A tyrosine on a helix, a broad aromatic ring among acidic and polar neighbors, marked the binding site on the target, 2-amino-4-hydroxy-6-hydroxymethyldihydropteridine diphosphokinase from Kushneria. The structures and binding outcomes described here were all predicted by computer, and none was measured.

Target sequence: MAFVLFSLGSNAHRHQRIEAALTALHDAFGELLISRVFESHPVGFDSPCNFYNLVVGASCPWPVARLNQWCKQVERDNGRDHSAPKFSSRALDIDILCVDDLTGCVDGVSLPREEIAYNAFVLRPLAESFGDYRHPGTNKSYRELWETFDVDSQTLWPVTFDWQGQRISTNAPFQTATLTPARIR

Starting 65-residue minibinder: MKTVLQVLSEFSQRVRYGRGSKHYEKYREFLDYLYKKYVKPKKNSEESVKQMRKEFDEFMKKHPD

Predicted complex (target, then binder):
Amino acid sequence: MAFVLFSLGSNAHRHQRIEAALTALHDAFGELLISRVFESHPVGFDSPCNFYNLVVGASCPWPVARLNQWCKQVERDNGRDHSAPKFSSRALDIDILCVDDLTGCVDGVSLPREEIAYNAFVLRPLAESFGDYRHPGTNKSYRELWETFDVDSQTLWPVTFDWQGQRISTNAPFQTATLTPARIR
Amino acid sequence: MKTVLQVLSEFSQRVRYGRGSKHYEKYREFLDYLYKKYVKPKKNSEESVKQMRKEFDEFMKKHPD
Repeated sequence: MAFVLFSLGSNAHRHQRIEAALTALHDAFGELLISRVFESHPVGFDSPCNFYNLVVGASCPWPVARLNQWCKQVERDNGRDHSAPKFSSRALDIDILCVDDLTGCVDGVSLPREEIAYNAFVLRPLAESFGDYRHPGTNKSYRELWETFDVDSQTLWPVTFDWQGQRISTNAPFQTATLTPARIR
Repeated sequence: MKTVLQVLSEFSQRVRYGRGSKHYEKYREFLDYLYKKYVKPKKNSEESVKQMRKEFDEFMKKHPD
């Protein structure tokens, strides 16, 4: 049994696709810890498709290989794979950020995921809702990583999001204090 | 002047939109390489940014979808 942090993202039918991912995660792992949902514009790209992004924590009894295969299957079930050209709409991204404190290439998965260090759409949900958790390899908390991050280069904002009749995200401005993630039993 | 972090984030966004590509895993490996080469050691100079962009453009040209 390991604690896993996931990054979820979608830029097409975003609410529906994030709902589907949360439902799949809940069905597979039970209790979820869920950050707020953030919206962002693509940086350095002229396309108008904004993303929703969030981070989810769950306990997982599977080996990393099985977990990775499962993530890819959920992505396939929530995305179209016919004749998708480069820069086509991609319905759902599920990325494994870390598995406990594992470091290195485990079953073909690079852990912790390097994007934590350079993409605000990954780090801000972590810092806000999992701020006291420690990044593997650096032994810094996600709050500490965020405090030194160049936030002005990557604009994102929280949005209202409901799932299964519950408001799991509000659009209140970002606070420097760590928020408790939404807990869904 | 954009920093090496900002430049990597731009590349990461372009790769993100190409997630359906047969080359997606190679794109991700290449971004991790750029992070380790330029961003982790904080090589913030105009020369480094120009070199990062050159390496990225050459990589993408060699791996069309």

The binder met the site with its first two helices and the loop between them, and the first helix lay against that tyrosine, Tyr118. All mutations were in the binder, and the contact partners named are the target's. Each design was built from and compared with the working design, the best found up to that point.

The first design changed leucine 5 to lysine and glycine 20 to aspartate. The leucine, in the first helix, had rested on Tyr118, while the glycine, in the loop, had no lasting partner. The pair was computed to be favorable and entered the working design. The lysine kept Tyr118 and also reached Phe149, suggesting that its long aliphatic stem could stand in for leucine. The aspartate made no steady contact, and neither mutation could be credited alone.

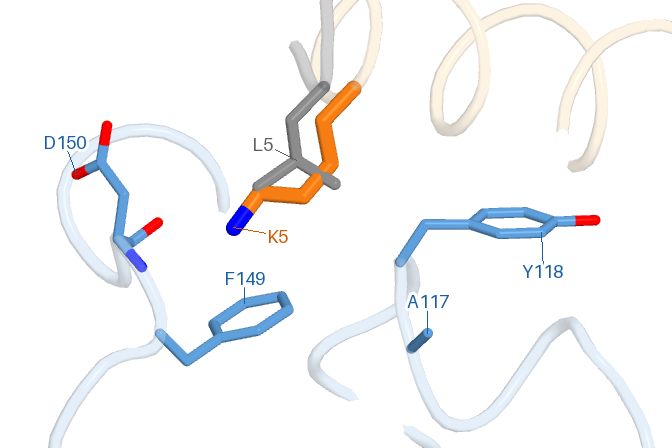
Leucine 5 to lysine beside Tyr118, Phe149 and Asp150, with the old side chain gray, the new one orange and target residues blue. In every panel, a dashed line is a polar contact in that particular model; some don't hold up in repeat predictions, and the text doesn't count them.

Next came glycine 18 to glutamine, at a loop position that had formed a backbone hydrogen bond to Arg90. The calculation favored it, and it was carried forward. The glutamine found no steady partner, so any benefit was probably indirect, perhaps from a less flexible loop. Elsewhere, the binder's Ser12 regained a hydrogen bond to Glu115.

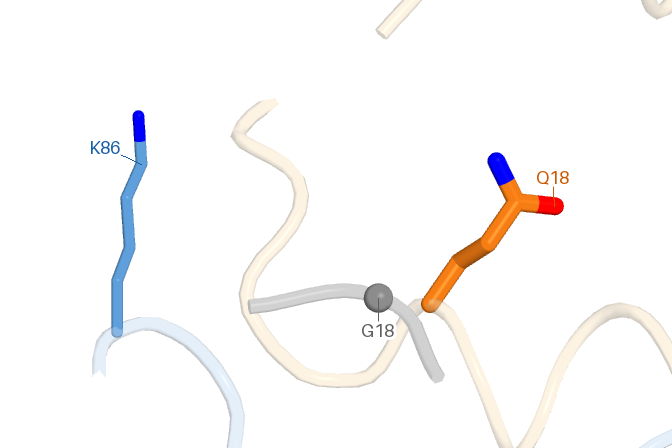
Glycine 18 to glutamine, shown with the target's Lys86.

Glutamine 13 to glutamate was combined with tyrosine 17 to glutamate, both in the first helix. The glutamine had touched Val43 and Phe121 and hydrogen-bonded to the Val43 backbone. The tyrosine had lain against Pro42, Phe45, Ser47 and Phe51, bonding to the backbone of Cys49. This design was predicted to destabilize the complex greatly and was dropped. Position 13 kept only its packing on Val43, and position 17 merely grazed the target. Carboxylates probably suited this largely nonpolar surface poorly.

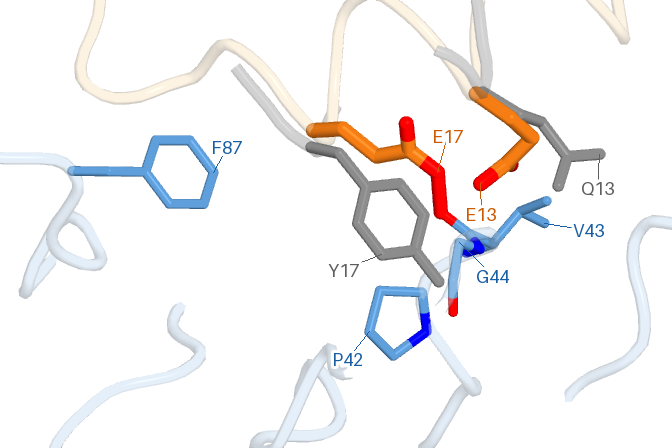
Glutamates at 13 and 17 near Pro42, Val43 and Gly44, with the old binder laid onto the new pose.

Serine 12 to arginine replaced a small first-helix residue that had hydrogen-bonded to Glu115 and Asn119 while touching Tyr118. It was strongly disfavored by the calculation and discarded. The arginine reached Tyr118, Asn119 and Gln154, but the bond to Glu115 disappeared and the binder shifted, as though there were too little room.

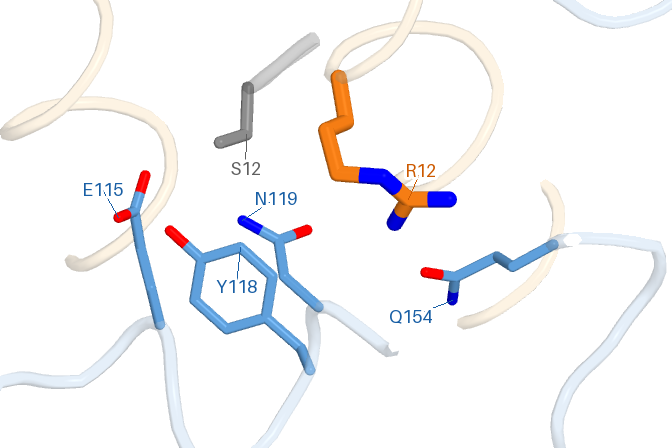
Serine 12 to arginine among Glu115, Tyr118, Asn119 and Gln154.

Another design paired arginine 14 to methionine with glutamate 25 to leucine. The arginine had leaned on Phe45, and the glutamate, in the second helix, had only brushed Lys72. Predicted binding hardly changed, so the working design stood. The methionine skimmed Gly44 and Phe45 and the leucine had no regular partner, suggesting that both positions were peripheral.

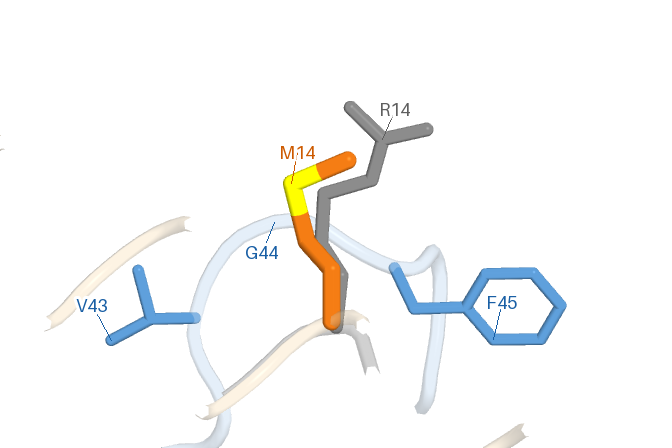
Arginine 14 to methionine beside Val43, Gly44 and Phe45.

In the second helix, arginine 28 to valine accompanied lysine 36 to tyrosine. The arginine had formed a salt bridge with Glu115, despite lying near the like-charged Arg113, and the lysine had just reached Glu114. The combination was computed to be highly unfavorable and was set aside. It could not be placed on the target with confidence, so its contacts were unknown. Removing positive charge opposite the glutamates was a plausible cause.

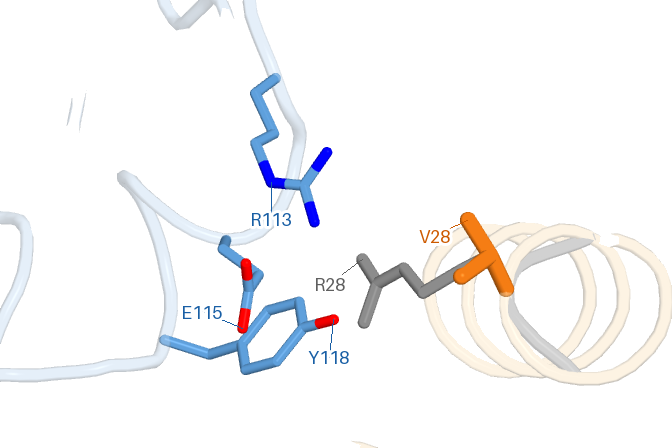
Arginine 28 to valine near Arg113, Glu115 and Tyr118, with the variant laid onto the earlier design's pose.

Aspartate 20 to lysine was tried with aspartate 32 to methionine. The loop aspartate by then formed a salt bridge with Arg90, while the one in the second helix lightly touched Ser110 and Glu114. The calculation disfavored the pair, which was not kept. The lysine lay against Ser89 and the methionine against Glu114. Reversing the charge beside Arg90 may have been the cost, although it was not tested separately.

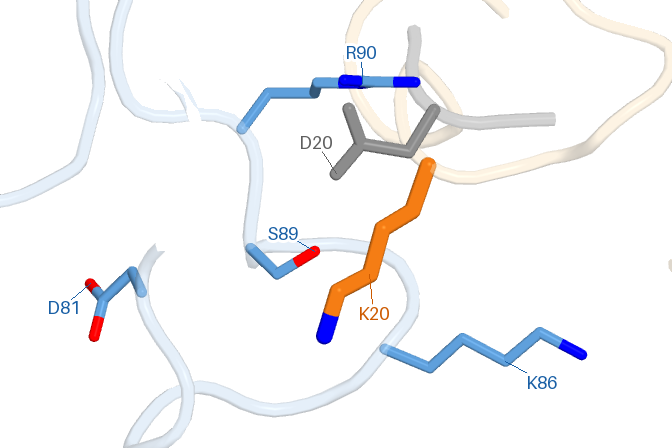
Aspartate 20 to lysine with Asp81, Lys86, Ser89 and Arg90.

Arginine 16 to serine and tyrosine 17 to glycine altered the end of the first helix. The arginine had packed against Phe51 and Phe121 and hydrogen-bonded to Asn53, and the tyrosine had covered the patch around Phe45. The calculation was essentially indifferent, and the working design was retained. The serine bonded to Asp93, while the glycine had no stable contact. The contacts did not explain this tolerance, but it suggested that losing the tyrosine ring was not enough to account for the earlier glutamate result.

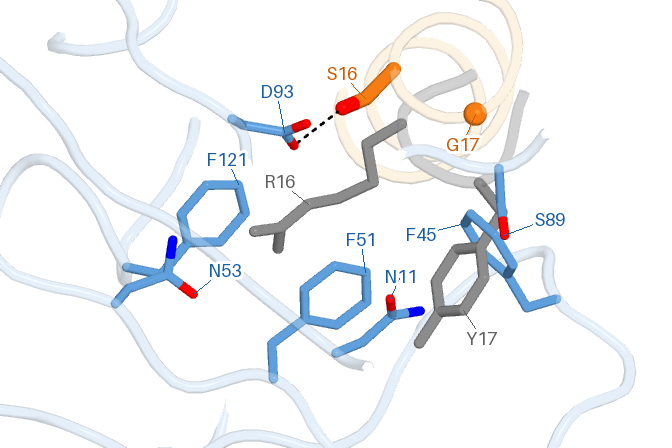
Arginine 16 to serine and tyrosine 17 to glycine amid Phe45, Phe51, Asn53, Asp93 and Phe121.

Earlier in that helix, glutamine 6 to valine was joined by leucine 8 to methionine. The glutamine had bonded to Asp150 and touched Ser153, and the leucine had sat on Tyr118. The pair was computed to be neutral and was not adopted. The valine made only glancing contact with Ser153, so the glutamine's bond appeared dispensable. The methionine preserved nonpolar packing on Tyr118.

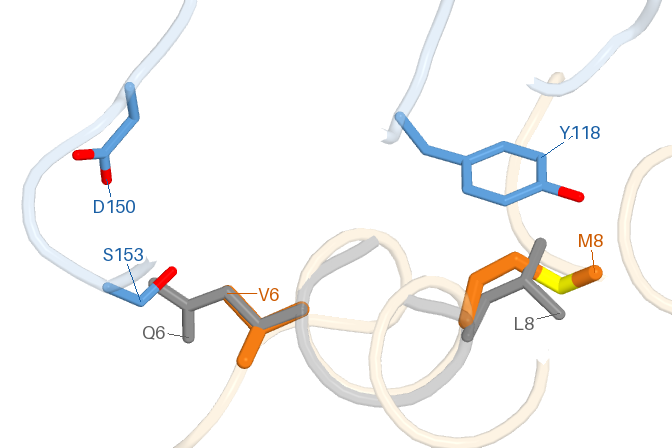
Glutamine 6 to valine and leucine 8 to methionine, with Tyr118, Asp150 and Ser153.

Glutamine 6 to serine was then combined with serine 12 to asparagine, replacing the partner of Asp150 and Ser153 and the partner of Glu115, Tyr118 and Asn119. A large destabilization of the complex was predicted, and the design was abandoned. The new serine grazed Asp152, the asparagine kept only Asn119, and the binder moved. Since position 6 had tolerated valine and arginine at 12 had also displaced the binder, crowding at 12 was the likelier cause.

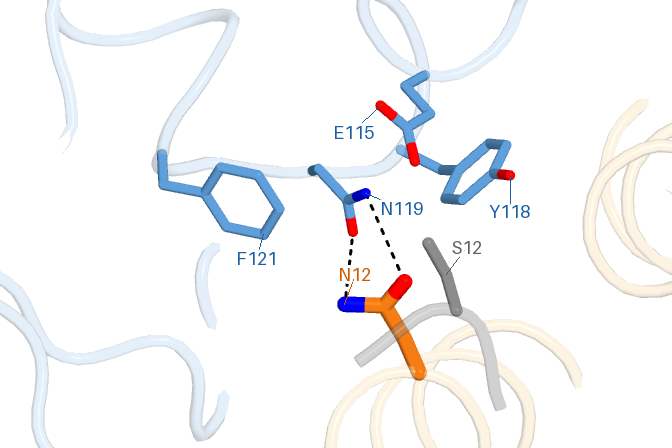
Serine 12 to asparagine among Glu115, Tyr118, Asn119 and Phe121.

Serine 9 to alanine removed a first-helix hydroxyl that had hydrogen-bonded to Asn119 and Gln154. The mutation was computed to be very unfavorable and was left behind. The alanine scarcely reached those residues or Tyr118, apparently giving up the bonds with little to replace them.

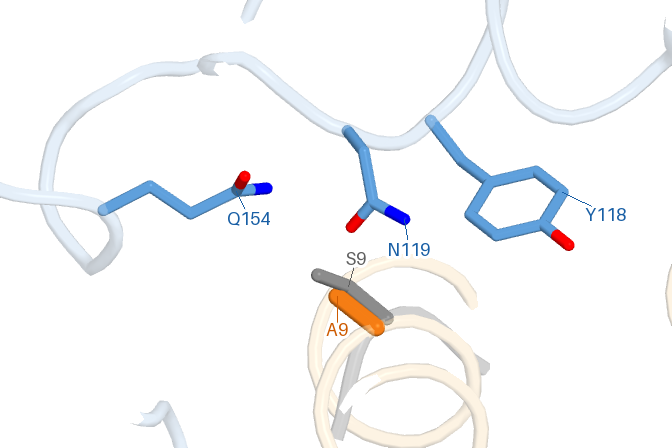
Serine 9 to alanine facing Tyr118, Asn119 and Gln154.

Glutamine 13 to phenylalanine came with tyrosine 24 to histidine. The glutamine had engaged Val43 and Phe121, while the tyrosine, in the second helix, had made slight contact with Arg113. The calculation heavily disfavored this design, and it went no further. The phenylalanine packed on Pro42 and Phe121, and the histidine bonded to Arg90. The ring could not hydrogen-bond to the Val43 backbone, which may have outweighed these contacts.

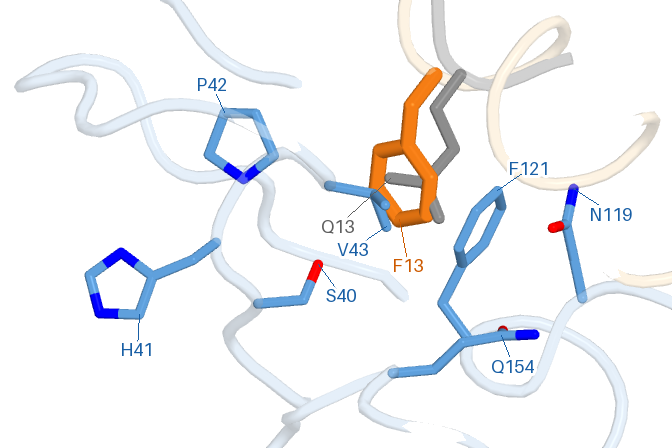
Glutamine 13 to phenylalanine near Pro42, Val43, Asn119 and Phe121.

Glutamine 13 to lysine changed that same neighbor of Val43 and Phe121 on its own. It was predicted to destabilize the complex severely and was rejected. The lysine turned to Pro42 and the Ser153 backbone, and the binder slid into a different pose. Together with the glutamate and phenylalanine designs, this pointed to a preference for a neutral amide.

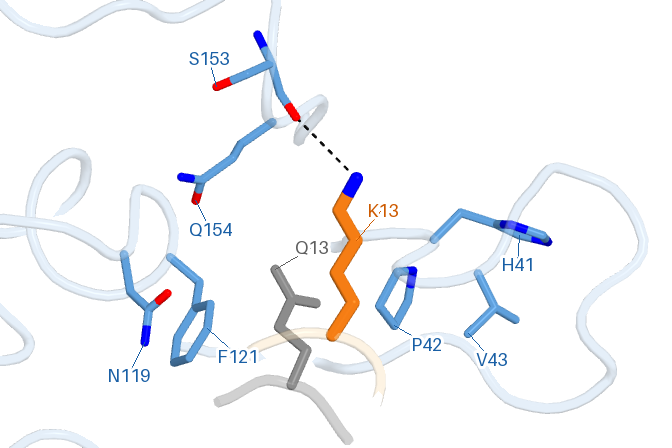
Glutamine 13 to lysine near Pro42, Val43, Phe121 and Ser153.

Tyrosine 35 to asparagine replaced a second-helix ring that had packed against Glu114, Ala117 and Tyr118. The calculation disfavored it by a wide margin, and the tyrosine stayed. The asparagine bonded to Glu114 and still touched Tyr118 but lost Ala117, suggesting that a small polar group could not replace broad aromatic packing.

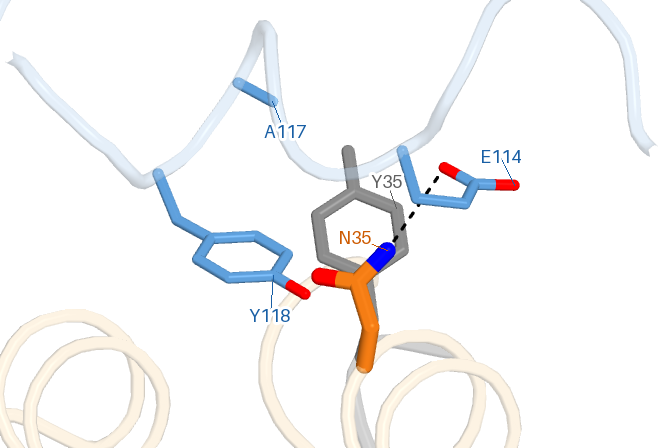
Tyrosine 35 to asparagine against Glu114, Ala117 and Tyr118.

Serine 9 to valine was paired with arginine 14 to glutamine. The serine had bonded to Asn119 and Gln154, and the arginine had rested on Phe45. These mutations were predicted to stabilize the complex, and both joined the working design. The valine packed against Val43, Tyr118 and Gln154, while the glutamine kept Phe45. A branched side chain may have filled space that alanine left empty, compensating for the lost hydrogen bonds, though its effect was not isolated.

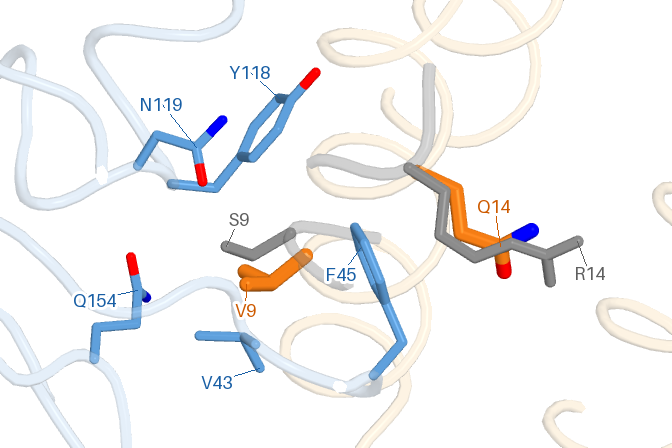
Serine 9 to valine and arginine 14 to glutamine, with Val43, Phe45, Tyr118 and Gln154.

Arginine 19 to phenylalanine was combined with aspartate 32 to glutamate. From the loop, the arginine had formed salt bridges with Glu75, Asp93 and Asp95 and bonded to the Ile94 backbone, while the aspartate had touched Glu114. The result was computed to be sharply unfavorable, leaving the working design unchanged. The glutamate still met Glu114, but the phenylalanine held no steady contact. Leaving the acidic cluster without its positive partner was the probable cause.

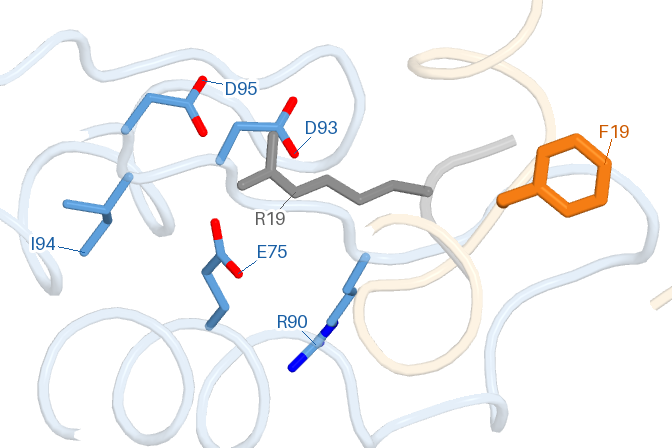
Arginine 19 to phenylalanine with Glu75, Arg90, Asp93, Ile94 and Asp95.

The best design overall thus carried leucine 5 to lysine, serine 9 to valine, arginine 14 to glutamine, glycine 18 to glutamine and glycine 20 to aspartate. The calculation favored it greatly over the starting binder and gave a confident interface.

Final sequence: MKTVKQVLVEFSQQVRYQRDSKHYEKYREFLDYLYKKYVKPKKNSEESVKQMRKEFDEFMKKHPD

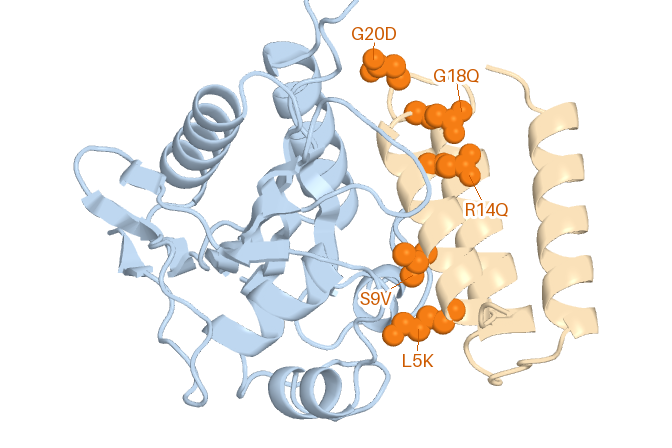
The final complex, with the target pale blue, the binder pale orange and the side chains that differ from the start as orange spheres.

Against this target, the predictions favored a closely fitted first helix, with valine or serine rather than alanine at binder position 9, a small serine at 12 bonding to Glu115 and Asn119, and glutamine at 13 beside Val43. Around Tyr118 they favored aliphatic contact from positions 5 and 8 and an aromatic ring at 35. On evidence from paired mutations, they also favored complementary charges: arginine at 19 in the acidic cluster, arginine at 28 by Glu115 and aspartate at 20 by Arg90. Positions 6, 14 and 25 appeared tolerant, as did 16 and 17 when shortened together. The changes they argued against were added bulk at 12, charge or a ring at 13, a small polar residue at 35, and the loss of those complementary charges.